Interviewer: Today's target is the CHC2 zinc finger domain-containing protein from Geoalkalibacter halelectricus, and the binder is a minibinder of 66 residues. These are the two chains.
Target: MMNALQQAEEMGVHPRWAAIARLRYLKPLIAKAENALAKMTDLIEAGKGAEDINRVYLAYVSQANIDNLQAKLRRYQFEAQQLQDFLDGKKIKEKREFSPEELHMAKNTPIASLLGQTPKGPSKMVKCPFHEDKTASASVKTNRLHCFSGCRPKNGDKSWSPITLLMERDGMSFVDAVKLLLGGQP
Starting binder: MTEEEQIRALLADLRRHLGRFSPVGLEMHAILLDLAKDEARGMPPEVRRAVRSAQRRVDRLRRERR

A model of the two together, with the target as the first chain:
């Protein structure tokens, strides 16, 4: 979904006016969502002593609705802060989520270059960085690091991607790893 | 799920279970319907009317059960 500033540009509407109007819409929704979340939390607590089928059903349905409301509240708060920063003349923070195209580019970074190794032979063998490997016992043939000595990523995959390699070898967050693989652009 | 689909699911749930809700369940649904009213502004008139009708029915039961 396009944000309010992008929509204003496409419609030929003044961006400051659009930001003000959008904030007027968002602020009462944020306040209402915060109040609703507090009330729903109190009601769940009040209902924990009930022993009928409605108690079990209510707890299940209410938790899902609370989770959905919390996610919506975070999204509204993020947008409101961006619009306020725009009105205040501040730089707008970049969204930390990446597009599918950006993730694809990051995953296609040659993993051998991240290892600083030239893969050997038709199986593209390298030394594994996750154990003391004196011979090349891992492969990067699929642009993923697969260790034949049994090392495995913590996430349960069979091999590391360029992203998970940076996260586990170098202790990077997901966001920092992807930013590095995209060329480190701010 | 889209917001419209979520609202339609809420309305279906109410039609199915309205007479069985405890006072706590009625209060929870009153809150959910109030949020759904605001979210339904850009939706078909049938959805907006259904939300308002559900609100009136829930509010009536809340008054009857205190």
């Amino acid at each position: 979904m396009m944000n309010a500033l992008q929509q204003a540009e496409e419609m030929g509407v003044h961006p400051r006016w659009a930001a003000i109007a959008r904030l007027r819409y968002l602020k009462p929704l944020i306040a209402k969502a915060e109040n609703a979340l507090a009330k729903m939390t109190d009601l769940i607590e009040a209902g924990k002593g009930a022993e009928d089928i409605n108690r079990v059903y209510l707890a299940y349905v209410s938790q899902a609705n609370i989770d959905n409301l919390q996610a919506k509240l975070r999204r509204y708060q993020f947008e409101a802060q961006q619009l306020q920063d725009f009105l205040d003349g501040k730089k707008i923070k970049e969204k930390r989520e990446f597009s599918p195209e950006e993730l694809h580019m990051a995953k296609n970074t040659p993993i051998a270059s991240l290892l600083g190794q030239t893969p050997k032979g038709p199986s593209k063998m390298v030394k594994c960085p996750f154990h003391e490997d004196k011979t090349a016992s891992a492969s990067v043939k699929t642009n993923r690091l697969h260790c034949f000595s049994g090392c495995r990523p913590k996430n349960g995959d069979k091999s590391w991607s360029p992203i998970t390699l940076l996260m586990e070898r170098d202790g990077m967050s997901f966001v920092d790893a992807v930013k590095l693989l995209l060329g480190g652009q701010p | 799920m889209t917001e419209e689909e979520q609202i339609r699911a809420l309305l279906a749930d109410l039609r199915r279970h309205l007479g069985r809700f405890s006072p706590v369940g009625l209060e929870m649904h009153a809150i959910l319907l109030d949020l759904a009213k605001d979210e339904a502004r850009g939706m078909p008139p049938e959805v907006r009317r259904a939300v308002r009708s559900a609100q009136r029915r829930v509010d009536r039961l809340r008054r009857e059960r205190r």
What kind of protein is this, and where does the binder sit?

Designer: CHC2 zinc fingers are best known from bacterial DNA primases. The binder, though, is modelled on the helices that come before the cysteine-containing stretch. That surface mixes greasy residues (A36, M40, L43, L69), polar ones (N54, S62, N65), an exposed tyrosine (Y57) and lysines (K32, K39, K72).

Interviewer: How does the starting binder use it?

Designer: With two helices. On helix 1, binder E3 pairs with target K72, D13 hydrogen-bonds to Y57, and H17 packs against Y57. On helix 2, V24, E27, M28, I31, L32 and L35 cover the greasy strip, while D34 and D38 pair with K32 and E39 pairs with K72. Everything here, poses and outcomes alike, comes from a structure prediction model, and real binding may not follow it.

Interviewer: Round 1 makes two mutations in the binder, E3F and D13I. What is at stake?

Designer: E3 gives up its salt bridge with K72, and D13 its hydrogen bond to Y57. The double mutant is predicted to bind about as well as the start, so the start remains the current lead. F3 merely grazes G116, while I13 packs against Y57, and the whole pose shifts. Perhaps the greasy contact at 13 makes up for the lost charge at 3, but the pair can't be separated.

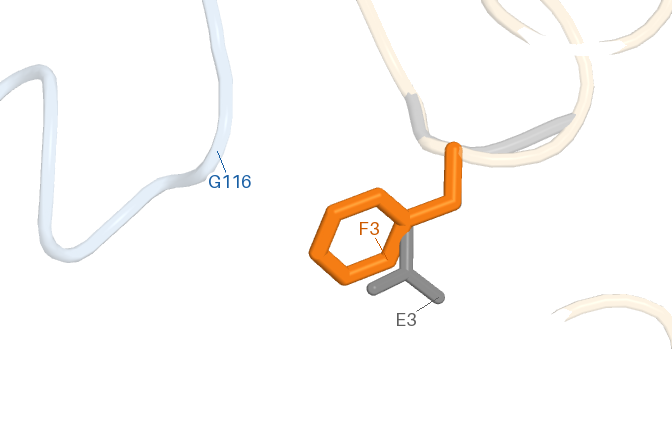
Close-up of E3F beside the target's G116, with the old side chain in gray, the new one in orange and the target in blue. In every panel, a dashed line is a polar contact in that particular model; the discussion ignores those that don't recur across predictions.

Interviewer: Round 2 starts again from the original binder, with D34E and E39L.

Designer: Both sit on helix 2 and both hold lysines: D34 pairs with K32, E39 with K72. This variant scores below the current lead, which stays. The model gives no trustworthy pose, so the new contacts are unknown. D34E keeps its negative charge and E39L does not, so the loss opposite K72 is the likelier problem, though that is only an inference.

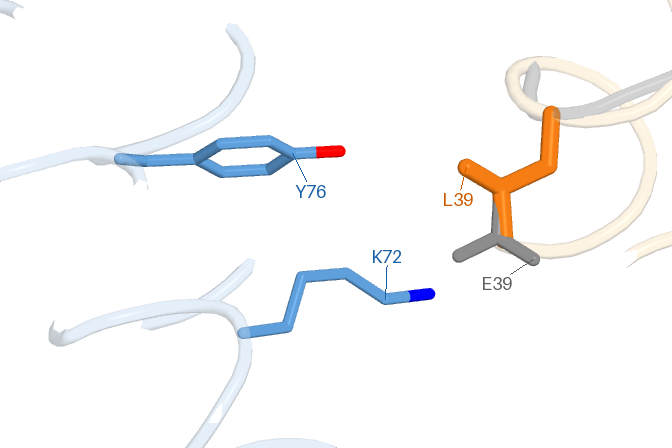
Close-up of E39L near the target's K72 and Y76.

Interviewer: Round 3 tries E3Y with L35H.

Designer: E3 is the K72 partner again. L35 lies in the middle of the helix 2 contact, packed against K32, A36 and L69. The pair is expected to be a weaker binder than the current lead, and is dropped. Its pose is too uncertain to read. Histidine is more polar than leucine, which may suit A36 and L69 poorly.

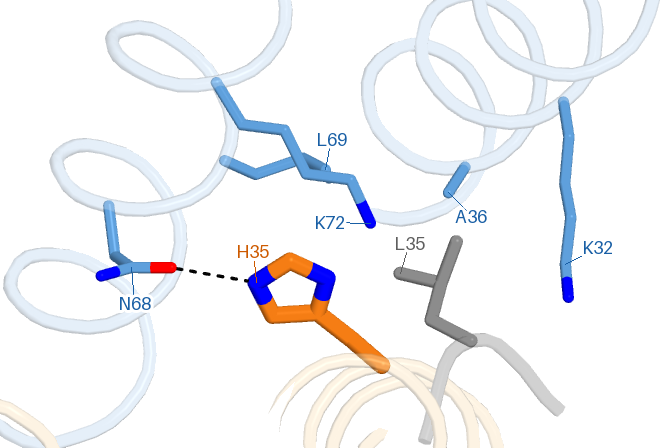
Close-up of L35H among the target's K32, A36, N68, L69 and K72.

Interviewer: Round 4 puts charges on helix 2: L35E and E39K.

Designer: L35 has the packing just described, and E39 the salt bridge with K72. Together the changes are predicted to diminish binding, so the lead holds. Again there is no dependable pose. A plausible reason is that K39 sets a positive charge opposite the target's own lysine, K72, where an attraction used to be.

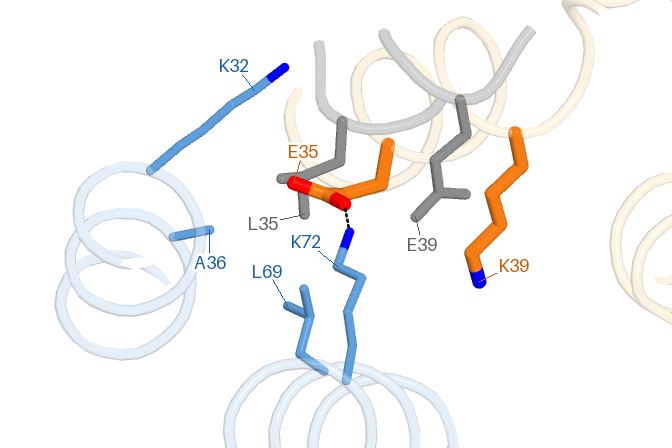
Close-up of L35E and E39K with the target's K32, A36, L69 and K72.

Interviewer: Round 5 is E3Y and I31F. What does I31 do?

Designer: It packs on A36, K39 and M40, while E3 holds K72. The double mutant is computed to be unfavorable against the current lead, which is unchanged. The model can't place it reliably. Losing the charge at position 3 is not an obvious culprit, since E3F came out level in round 1 alongside D13I. The cause stays open.

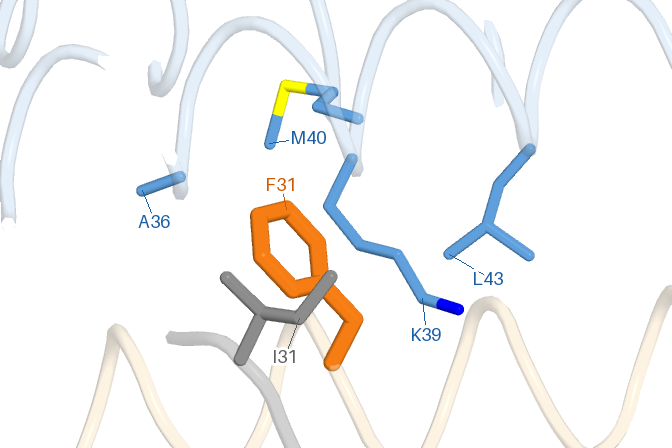
Close-up of I31F with the target's A36, K39, M40 and L43.

Interviewer: Round 6 changes one residue only, I31W.

Designer: So the same isoleucine, with its contacts to A36, K39 and M40, becomes a much larger aromatic. It scores neither clearly above nor below the lead, and is not adopted. W31 packs on K39, M40 and L43. Binder E39 gains contacts with the target's Y25, L29 and Y76, but L35 loses A36 and L69, and R20 loses its backbone hydrogen bond to N54. The bulk seems to be accommodated at a cost elsewhere.

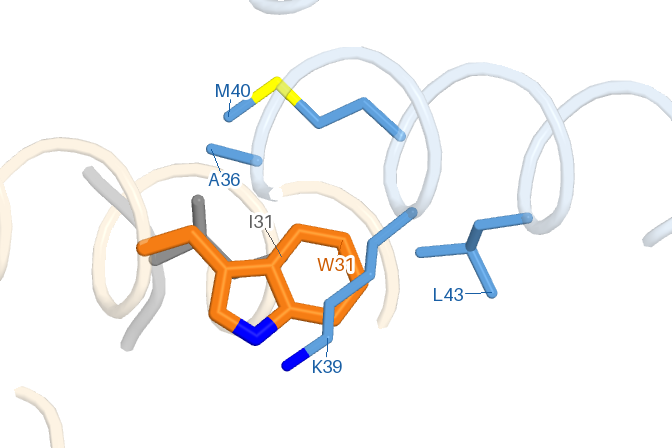
Close-up of I31W with the target's A36, K39, M40 and L43.

Interviewer: Round 7 takes I31K together with L32F.

Designer: I31 has the contacts we've covered, and its neighbor L32 packs on M40 and N65. This pair is expected to be a far weaker binder, and the lead stays put. No believable pose comes with it. K31 would bring a positive charge to a spot beside the target's K39, which probably hurts, but F32 may share the blame.

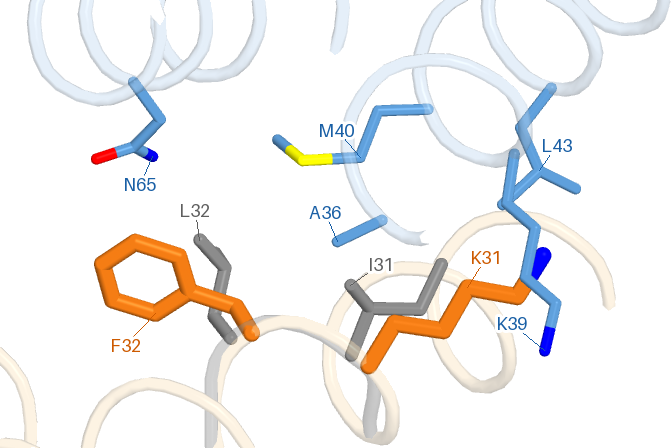
Close-up of I31K and L32F with the target's A36, K39, M40, L43 and N65.

Interviewer: Round 8 has the same two positions, now I31V and L32D.

Designer: The same packing is at risk: A36, K39 and M40 for I31, M40 and N65 for L32. The variant scores below the current lead and goes no further. Its pose can't be trusted either. The aspartate is the more drastic change, since it swaps a greasy side chain beside M40 for a charged one.

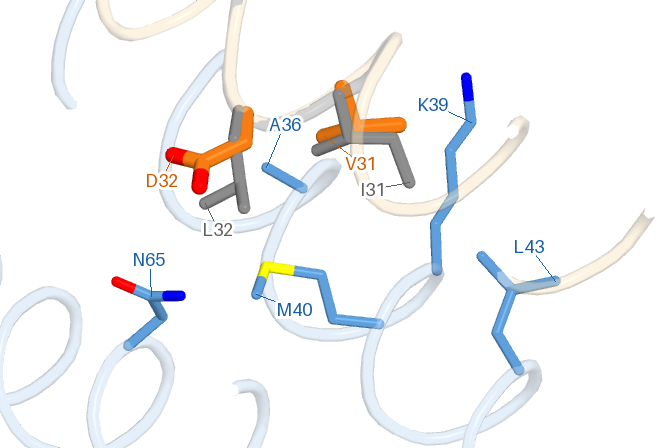
Close-up of I31V and L32D with the target's A36, K39, M40, L43 and N65.

Interviewer: Round 9: L35A and R41D.

Designer: L35 packs on K32, A36 and L69. R41, near the end of helix 2, has no lasting contact with the target. The result is predicted to diminish binding, leaving the original binder as the lead, and the pose is unclear. Alanine is probably too small to fill leucine's place, though R41D was changed at the same time.

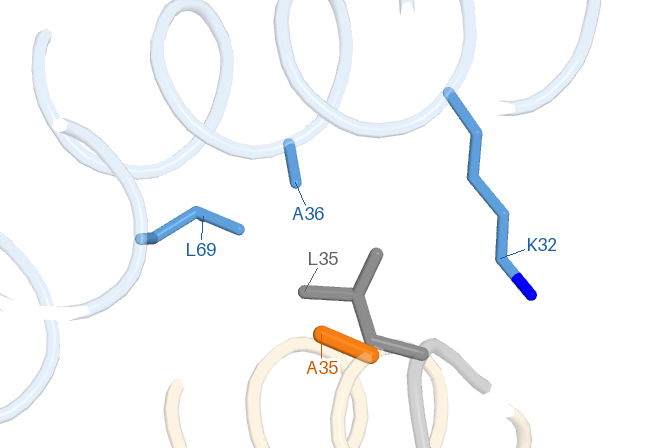
Close-up of L35A with the target's K32, A36 and L69.

Interviewer: Round 10 returns to helix 1 with D13F and adds L32I on helix 2.

Designer: D13 hydrogen-bonds to Y57, and L32 packs on M40 and N65. The pair is predicted to boost binding by a wide margin, and it becomes the current lead. F13 now packs on Y57, I32 keeps N65 but not M40, and R20's backbone bond to N54 is absent. An aromatic side chain against a tyrosine is a natural match, although L32I can't be ruled out as a contributor.

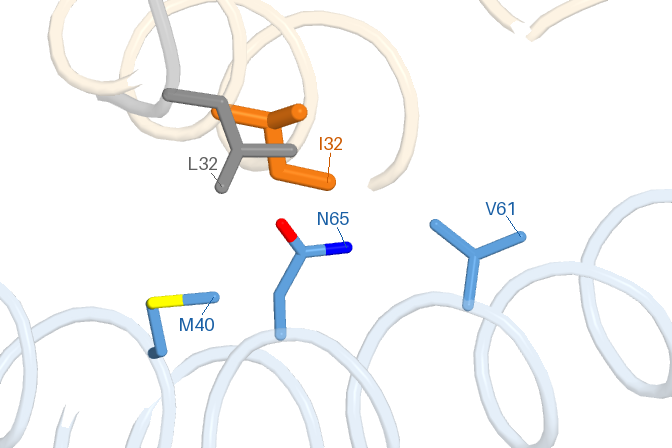
Close-up of L32I with the target's M40, V61 and N65.

Interviewer: Round 11 builds on that lead with H29N alone.

Designer: H29, on helix 2, does little more than brush Y57. The mutant is computed to be strongly favorable, well above the lead, and is carried forward. N29 both hydrogen-bonds to Y57 and packs on it. Around it, F13 and H17 reach I53, and R20's backbone bond to N54 is back. With a single change the credit is clear within the model, and the new polar contact with the tyrosine is the likely reason.

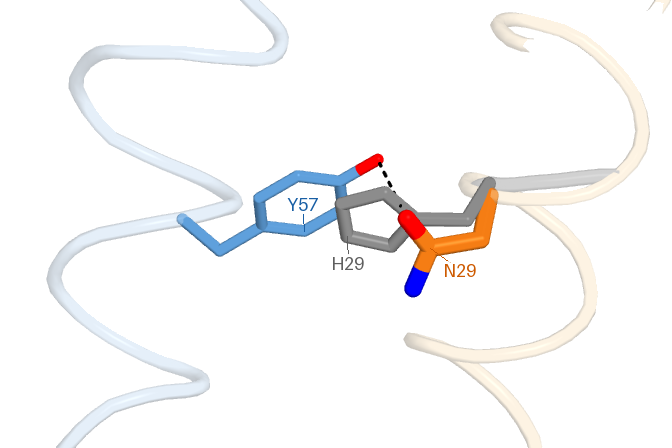
Close-up of H29N beside the target's Y57.

Interviewer: Round 12 is L10I with I32L, which puts the original leucine back at 32.

Designer: In this lead, L10 lightly touches V61, and I32 packs on M40, S62 and N65. The swap is predicted to make little difference, so the lead stands. I10 has only light contacts with Y57, V61 and N65, and L32 packs on Y57 and N65. E3 regains K72 and Q6 bonds to N68, while M28 loses Y57. Leucine and isoleucine are close in size and greasiness, which fits a level result.

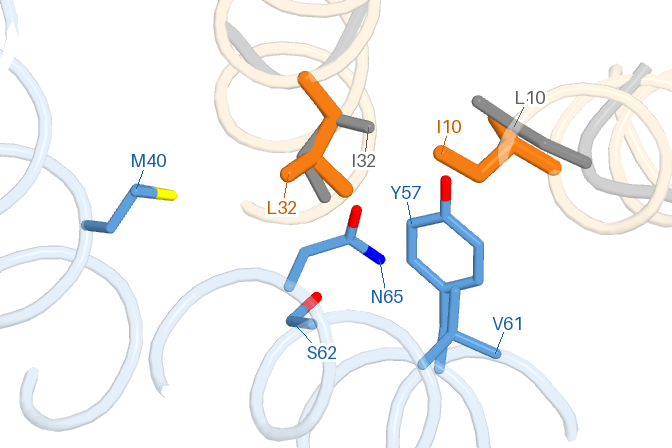
Close-up of L10I and I32L with the target's M40, Y57, V61, S62 and N65.

Interviewer: Round 13 stays on helix 1 with L10S and L14I.

Designer: Both leucines do little here: L10 skims V61, and L14 skims Y57. The double mutant is expected to be a stronger binder, and takes over as the current lead. S10 hydrogen-bonds to N65 and I14 packs on Y57. E3 pairs with K72 again, F13 gains V56 but loses I53, and F21 picks up I53. A small polar residue facing an asparagine makes sense, but the two changes weren't tested apart.

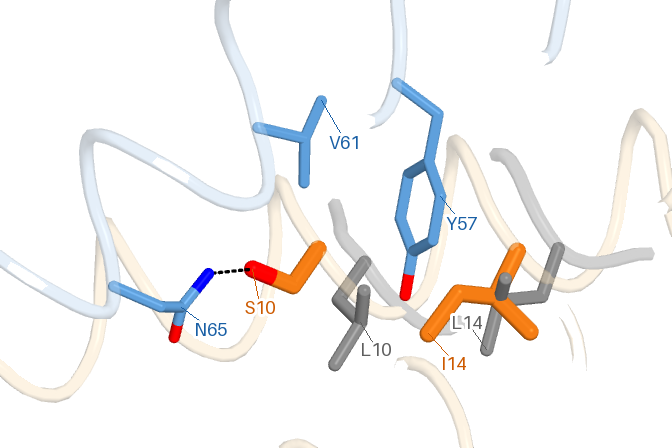
Close-up of L10S and L14I with the target's Y57, V61 and N65.

Interviewer: Round 14 applies F13V and L35F to that lead.

Designer: F13 packs on V56, Y57 and V61, and L35 on A36 and L69. The variant scores below the lead and is set aside. V13 keeps Y57 and V61 but loses V56. F35 holds A36 and L69 and adds K32, yet F21 loses I53 and N29 loses its backbone bond to Y57. The smaller valine probably covers less of the target, as position 35 loses no contacts.

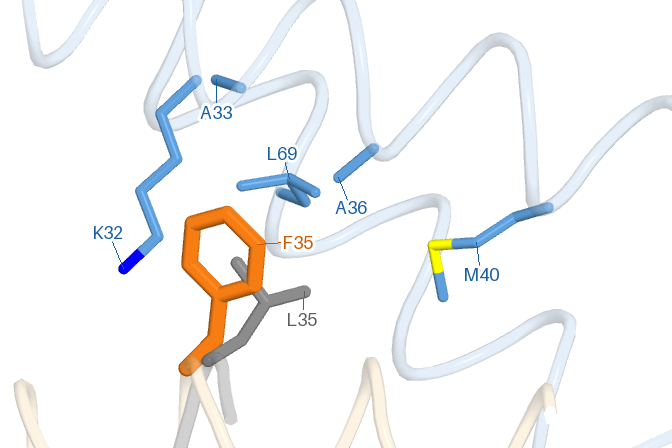
Close-up of L35F with the target's K32, A33, A36, M40 and L69.

Interviewer: Round 15 is E3Q and L35I.

Designer: E3 now has a hydrogen bond to N68 as well as its salt bridge with K72, and L35 packs on A36 and L69. Together these mutations are computed to be unfavorable, and the lead is kept. Q3 finds no lasting partner, and I35 only skims A36, M40 and L69. Glutamine has no charge to offer K72, which may explain part of the drop.

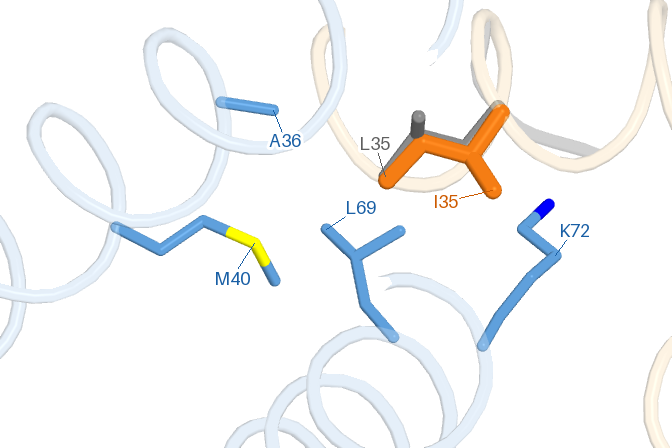
Close-up of L35I with the target's A36, M40, L69 and K72.

Interviewer: And round 16, S22T with N29T?

Designer: S22, in the loop between the helices, bonds to N54 through both backbone and side chain. N29 bonds to Y57 in both ways too, and packs on it. The pair is predicted to bind on a par with the lead, so nothing is adopted. T22 keeps the backbone bond and packs on N54. T29 keeps one hydrogen bond to Y57 but loses the rest, while I31 gains A36. Threonine is also small and polar, which may be why the change is tolerated.

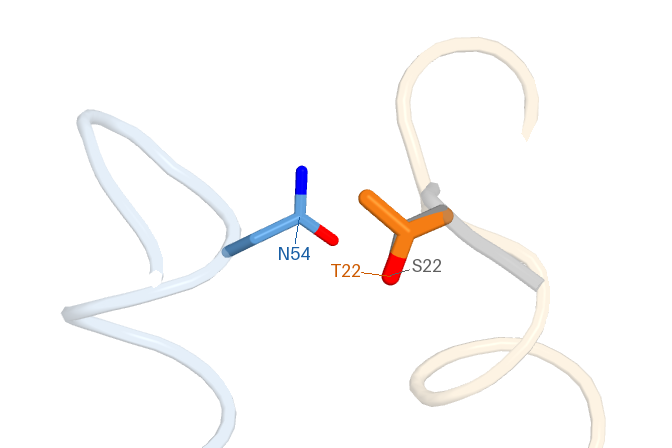
Close-up of S22T beside the target's N54.

Interviewer: Which design stands at the end?

Designer: The one from round 13, carrying L10S, D13F, L14I, H29N and L32I. It is predicted to bind far better than the start.
Final binder: MTEEEQIRASLAFIRRHLGRFSPVGLEMNAIILDLAKDEARGMPPEVRRAVRSAQRRVDRLRRERR

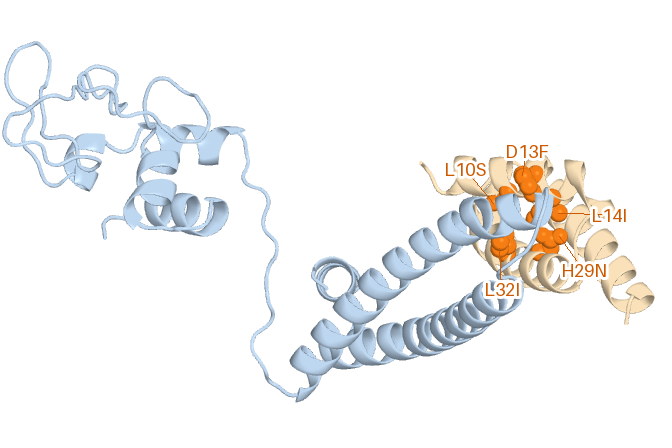
The whole final complex, with the target in pale blue, the binder in pale orange and the side chains that differ from the start as orange spheres.

Interviewer: So what does this target want from a binder?

Designer: The predictions favor building around Y57. Position 13 appears to want a large aromatic: phenylalanine arrives in a much improved pair, and valine appears in a weaker one. Position 29 wants a small polar residue that can bond to the tyrosine. Asparagine is the best-supported choice, because it was tested alone.

Along the greasy strip, leucine at 35 looks hard to replace. Histidine, glutamate, alanine, phenylalanine and isoleucine all score lower there, though always with a second mutation. Position 31 suits a greasy side chain. Tryptophan holds level by itself, while lysine, valine and phenylalanine appear only in weaker pairs. At 32, isoleucine and leucine both seem acceptable, and aspartate and phenylalanine are doubtful.

At the edges, K32 and K72 favor acidic partners: D34 and D38 for the first, E3 and E39 for the second. The evidence at position 3 is mixed, since E3F holds level beside D13I. Serine at 10 facing N65 and isoleucine at 14 facing Y57 look useful as a pair.

What to avoid, on these predictions, is a positive charge near the target's lysines, a charged residue in the greasy strip, or a trimmed side chain at 35. Most of those warnings come from double mutants, so single mutations would be the way to firm them up.